# Side-chain recognition between a minibinder and nitrite reductase

A protein surface that mixes charged groups, hydrocarbon and exposed backbone poses a problem of compensation. A partner must cover the nonpolar patches while replacing the hydrogen bonds that buried polar groups once made with water. The site considered here, on a nitrite reductase sequence from Hyphomicrobiales, spreads such groups across loops, strands and helices. A 93-residue minibinder meets it mainly with a β-sheet.

Target sequence: MKILAANRLIDGIAVWLGPNGNWVEDIRDADVVRDATGEEQLLATARDAFGNNLIVDPELIDVDLIDGEVIPRRLRERIRAAGPSIHPNLGKQAARNAVVHLT

Starting binder sequence: GNLKENEIEKVEMPVVIFEVDGVTRYWDATIKLKRADGLYVGSIEFFEIANENAKEPSRGNFAVFFYRLDLDSADEAIKKVFELGKKDLEKRL

Modelled complex:
Amino acid sequence: MKILAANRLIDGIAVWLGPNGNWVEDIRDADVVRDATGEEQLLATARDAFGNNLIVDPELIDVDLIDGEVIPRRLRERIRAAGPSIHPNLGKQAARNAVVHLT
Amino acid sequence: GNLKENEIEKVEMPVVIFEVDGVTRYWDATIKLKRADGLYVGSIEFFEIANENAKEPSRGNFAVFFYRLDLDSADEAIKKVFELGKKDLEKRL
């Protein structure tokens, strides 16, 4: 199964292509496709969005549905889906930065 | 080099190394750069890795920073994104 990942051009955050052609900030809302036709439709929509400067670096990524959750197969994509973080137990700066996203 | 409008340049950067409280930490860095509306628009993504030669993340630490730069070339923009990204990462460690 695949979803389409990109970065939003206006602020650089990770986004995924949703079922209504919208860009979502939560991987749970991504449009999951199961065949080559679905993949081609995601890529066509993303190509148009890239050309209109809405997103950058559109890519199909492999996912599994586990207990109803969309789980990327690659560790890098699972980490990116969780959002920017500095691990809370990594020195004094972790307390100041919190676990939440970065710019 | 200069990017044309609607091109992206994806560049793997040298591994970034910080020493914090006597602990050496390593970060994989990737820059994604596009020319849009007369500006270079670039992000830098950092994944923590175990050592200088590691290919995959060893921990769940991830940071991303985003910049809009009025510069004359892609090479200048890449250098500036890397400089700014390293400084911003260091502030968060």

All structures and changes in binding described here are predictions, not measurements. Each variant is compared with its parent, the best design up to that point, and mutations always belong to the binder.

## F62Y

With F62Y, the binder is predicted to hold the target about as tightly as the parent does. On strand 5, either ring lies against target I79, R80, G83 and P84, while the main chain hydrogen-bonds to that of target S85. The added hydroxyl finds no evident partner, and the parent stands.

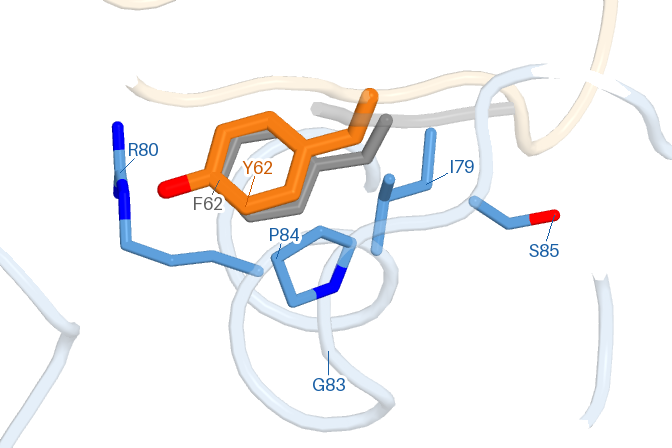
F62Y, with the old side chain in gray, the new one in orange, and target I79, R80, G83, P84 and S85 in blue. In every panel, a dashed line is a polar contact in that particular model; the text follows the consensus of the predictions, so the two can differ.

## I8Q

When introduced into this binder, I8Q greatly improves predicted binding. The loop isoleucine rests against target D57, whereas glutamine hydrogen-bonds to the D57 backbone and lies against target F50 and V56. An amide on a flexible stem plausibly suits this mixture of backbone and hydrocarbon. Binder N6 also engages target G51, and binder K10 settles against D57. This variant becomes the parent.

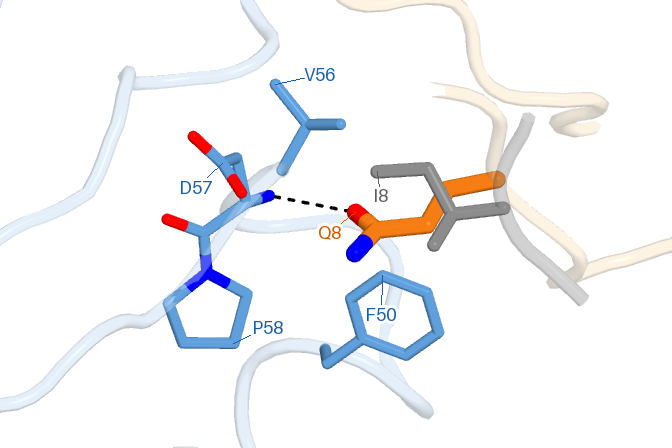
I8Q beside target F50, V56, D57 and P58.

## K32H+D70K

In the K32H+D70K variant, predicted recognition is far poorer than in the parent. Binder K32, on strand 3, forms a salt bridge with target D57 and a hydrogen bond with target N7. Binder D70, in a loop, contacts target V100 and H101. The variant cannot be placed reliably on the target. Shorter, mostly neutral histidine is probably a poor substitute for lysine, but the mutations are not separated, and neither is kept.

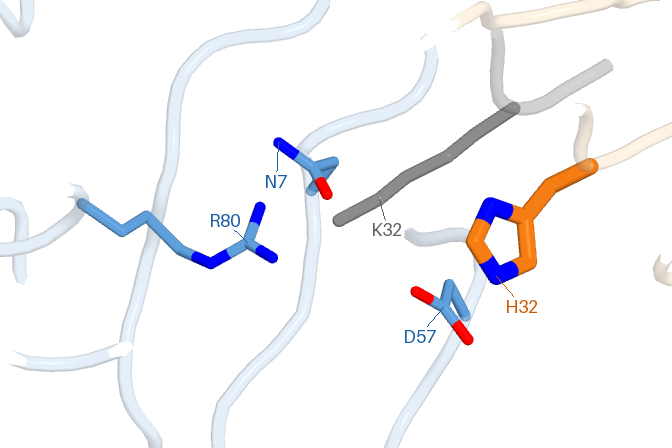
K32H with target N7, D57 and R80.

## E45K

With E45K, the binder is expected to hold the target far more loosely. The strand 4 glutamate pairs with target R80 and hydrogen-bonds to target N7; with lysine, no dependable binding arrangement emerges. The reversal would put another positive charge where binder K32 already lies near target R80, so repulsion is a likely cause. Glutamate stays.

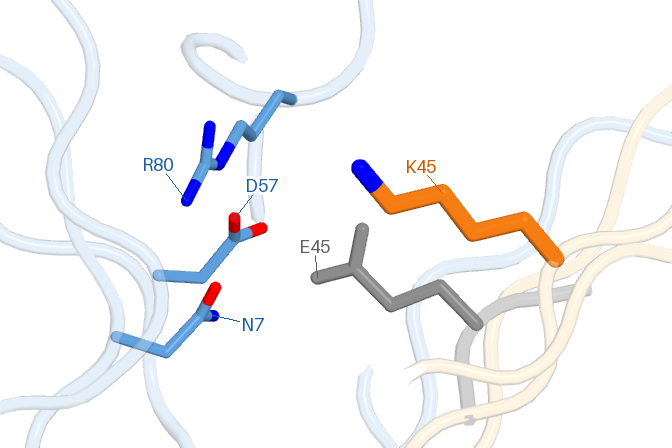
E45K with target N7, D57 and R80.

## F62Y in the I8Q background

Introduced into the parent carrying Q8, F62Y has essentially no effect on predicted binding. Tyrosine preserves the ring contacts and the hydrogen bonding to target S85, although binder E45 loses its hydrogen bond to target N7. The two rings again appear interchangeable, and phenylalanine is retained.

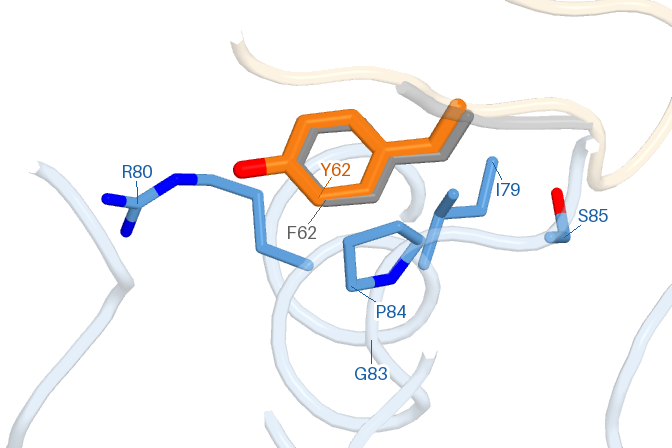
F62Y against target I79, R80, G83, P84 and S85.

## K34G+D88H

In the K34G+D88H variant, computed recognition is much poorer than in the parent. Binder K34, on strand 3, lies against target L9, F50 and V56 and hydrogen-bonds to target N53 and the backbones of F50 and I55. Binder D88, in the helix, pairs with target R96. Neither replacement holds a lasting contact, and the binder shifts. Either loss could contribute, and glycine may also destabilize the strand. The pair is dropped.

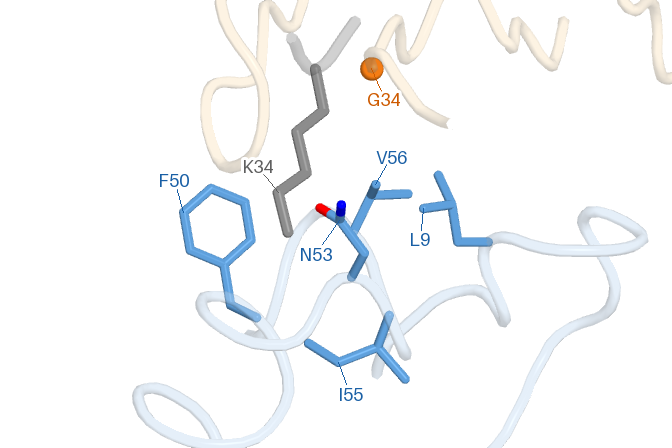
K34G with target L9, F50, N53, I55 and V56.

## N6I+F62M

With N6I+F62M, the binder is predicted to bind more loosely. Loop residue 6 gives up its hydrogen bond to the backbone of target G51 and merely grazes target F50. Methionine covers the same target residues as F62 but keeps only part of the hydrogen bonding to S85. Binder K34 and D37 also lose contacts, so the cost may be distributed. The parent is unchanged.

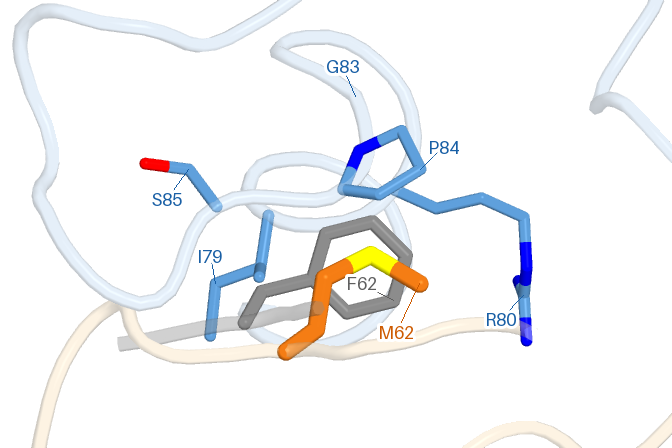
F62M against target I79, R80, G83, P84 and S85.

## L71E

When placed in this binder, L71E leaves predicted binding about the same. The loop leucine touches L102 near the target's C terminus, while glutamate finds no regular partner. That hydrophobic contact apparently contributes little, perhaps because chain ends tend to be mobile. The mutation is not carried forward.

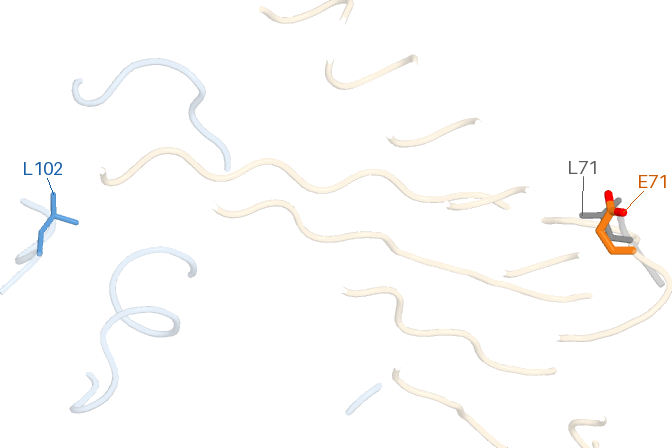
L71E near target L102.

## K34V

In the K34V variant, modelled recognition is poorer than in the parent. Valine still meets target F50 and V56, but it neither reaches target L9 nor replaces lysine's hydrogen bonds. Binder Q8 and K10 also lose some packing. The position seems to use both parts of lysine, the long hydrocarbon stem and the ammonium tip, and K34 stays.

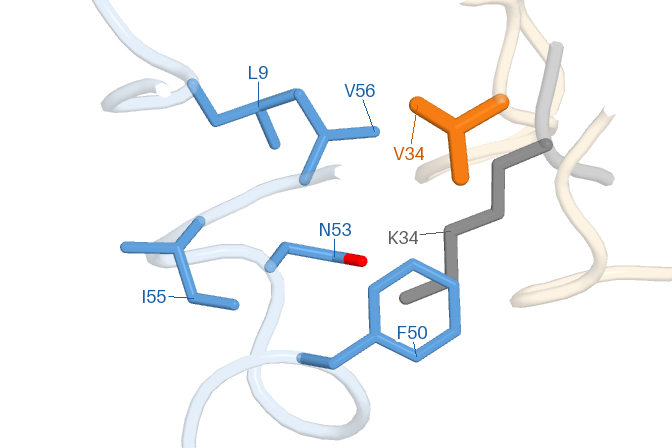
K34V with target L9, F50, N53, I55 and V56.

## W27F+K34W

With W27F+K34W, both on strand 3, predicted binding is far looser. Residue 27 loses its contact with target I86. Tryptophan at 34 touches target L9 and V56 but lacks lysine's hydrogen bonds and its contact with target F50. The binder moves, and its N6 leaves target G51. Bulk seems not to replace polar bonding, although W27F may share the cost. Neither mutation is retained.

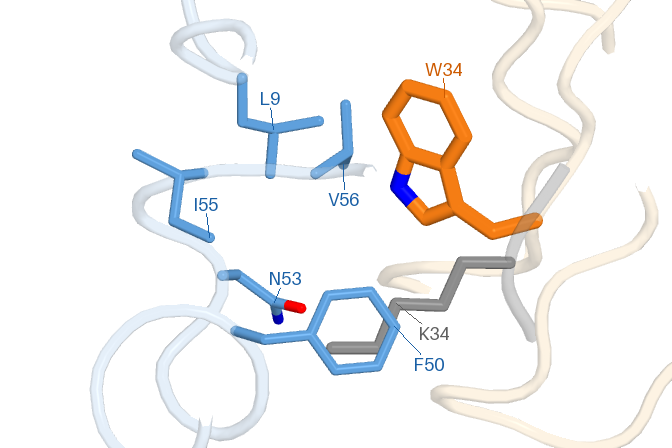
K34W with target L9, F50, N53, I55 and V56.

## E45D

When introduced into this binder, E45D impairs predicted binding. Aspartate keeps the salt bridge to target R80 but loses glutamate's packing against that arginine and its hydrogen bond to target N7. Because the charge is conserved and the chain is one methylene shorter, reach appears to matter as well. The parent keeps E45.

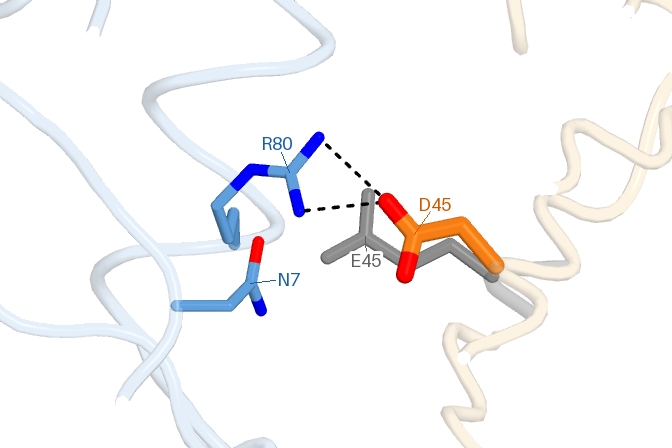
E45D with target N7 and R80.

## R68M+K91E

In the R68M+K91E variant, predicted recognition falls below the parent's. Binder R68, on strand 5, hydrogen-bonds to the backbone of target I10 and engages target N97 through V100. Methionine makes only a main-chain hydrogen bond to target V99. In the helix, K91E removes a positive charge near target R96 without forming a lasting salt bridge. The lost arginine contacts may outweigh any electrostatic relief, and the pair is set aside.

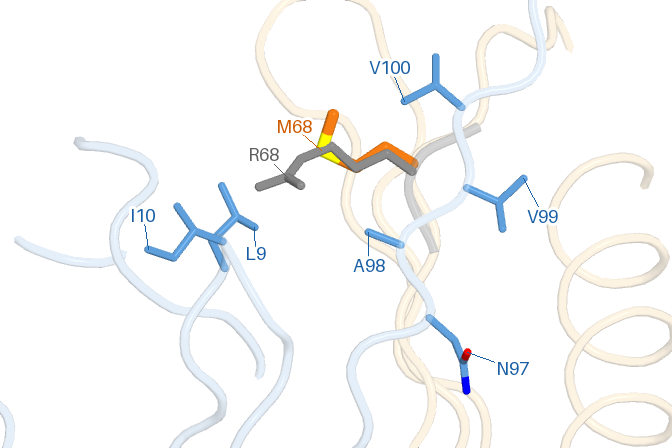
R68M with target L9, I10 and N97 through V100.

## N6Y+R59T

With N6Y+R59T, the binder is predicted to hold the target more tightly. Residue 6 exchanges its hydrogen bond to target G51 for packing against target R47, F50 and P58. In another binder loop, R59 only brushes target I79, and threonine makes no sustained contact. The broad aromatic surface is a plausible source of the gain, though its effect is not isolated. Both mutations enter the parent.

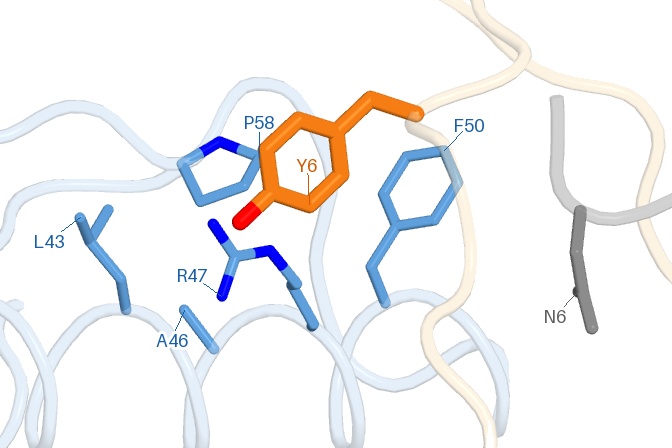
N6Y near target R47, F50 and P58, with the old binder superimposed on the new pose.

## Y6N+L33I

Introduced into the new parent, Y6N+L33I weakens predicted binding. Asparagine recovers the hydrogen bond to target G51 at the expense of tyrosine's packing. On strand 3, residue 33 loses a marginal contact with target V56. The result fits a preference for tyrosine at 6, but a second mutation again prevents firm attribution. Y6 and L33 stay.

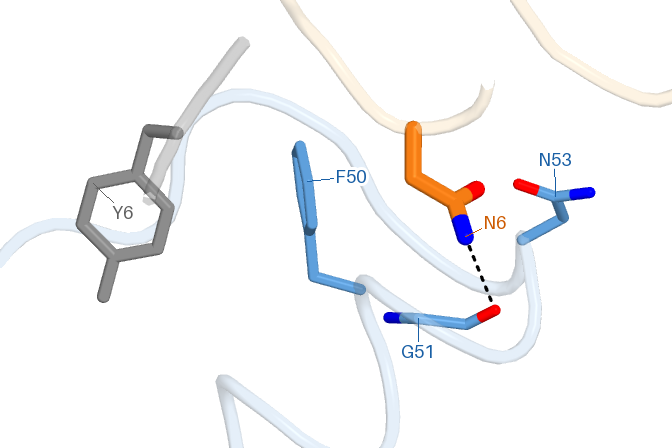
Y6N near target F50, G51 and N53, with the old binder overlaid on the new pose.

## S43V

In the S43V variant, predicted recognition is improved over the parent. Serine on strand 4 scarcely reaches target N7 and G12, whereas valine sits against both. Its branched side chain probably fills the space better, and it also favors β structure. Elsewhere, binder K32 gains contact with target V56, while binder Y6 loses its packing, which suggests that those tyrosine contacts are dispensable here. S43V is carried forward.

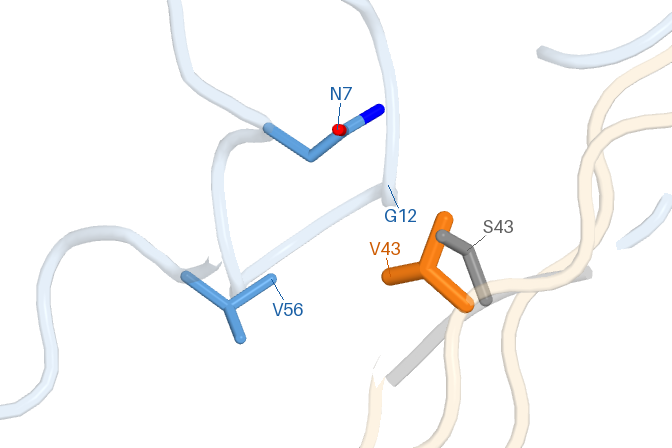
S43V with target N7, G12 and V56.

## N61Y+R68K

With N61Y+R68K, the binder is expected to bind about as tightly as the parent. Loop residue 61 remains only lightly in touch with target S85. Residue 68 trades a main-chain hydrogen bond to target V100 for a glancing contact with target L9. The binder shifts and its Y6 regains target R47 and F50, so gains and losses may cancel. The parent stands.

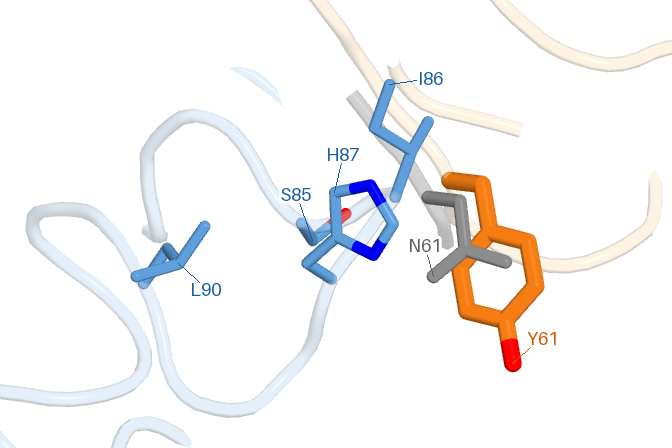
N61Y near target S85, I86, H87 and L90.

## F62Y+F66A

When introduced together on strand 5, F62Y+F66A improves predicted binding. In this parent, binder F62 contacts only target I79 and R80; tyrosine adds target G83, P84 and the main-chain hydrogen bond to S85. Alanine at 66 keeps target D11 but releases I10 and G12, and binder V64 now meets G12. Removing a ring may let the sheet seat better. However, F62Y alone is neutral in earlier parents and F66A is never tested alone, so the credit belongs to the pair, which is kept.

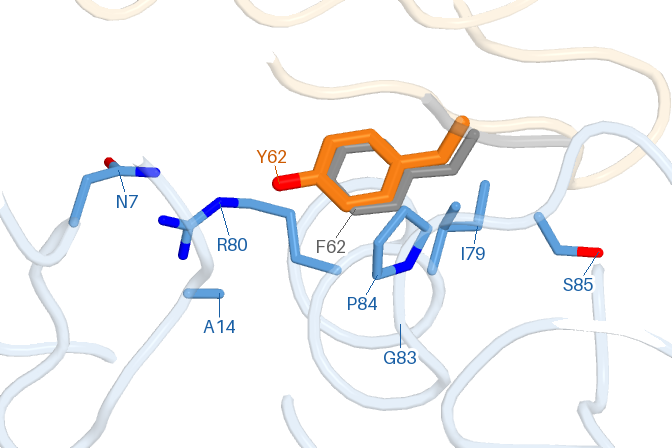
F62Y with target residues including I79, R80, G83, P84 and S85.

## What the target asks of a binder

The best design carries N6Y+I8Q+S43V+R59T+F62Y+F66A. It is predicted to bind far better than the starting design, and its interface is modelled with confidence.

Final binder sequence: GNLKEYEQEKVEMPVVIFEVDGVTRYWDATIKLKRADGLYVGVIEFFEIANENAKEPSTGNYAVFAYRLDLDSADEAIKKVFELGKKDLEKRL

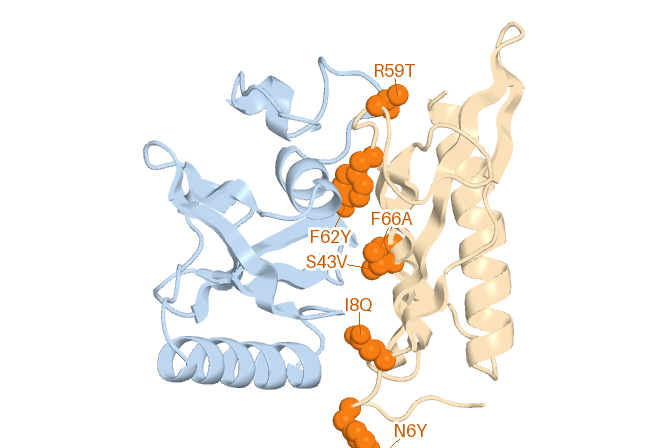
The final complex, with the target in pale blue, the binder in pale orange, and side chains that differ from the start as orange spheres.

The predictions favor long polar side chains that both pack and hydrogen-bond. Around target F50, V56 and D57, these are glutamine at binder position 8 and lysine at 34. Opposite target N7 and R80, glutamate at 45 supplies both charge and reach. Complementary charges extend the interface, with binder K10 and K32 facing target D57 and binder D28 facing target R76, although none of these is tested alone.

For nonpolar packing, the predictions favor valine at binder position 43 and accept either phenylalanine or tyrosine at 62, over target I79 and R80. Tyrosine at 62 with alanine at 66, and tyrosine at 6 with threonine at 59, are favored as pairs.

The changes most clearly disfavored are reversing or shortening binder E45 and replacing binder K34 with a residue that cannot reproduce its hydrogen bonds. At this site, added hydrocarbon appears useful where it fills a gap and less suitable where it displaces a well-placed polar group.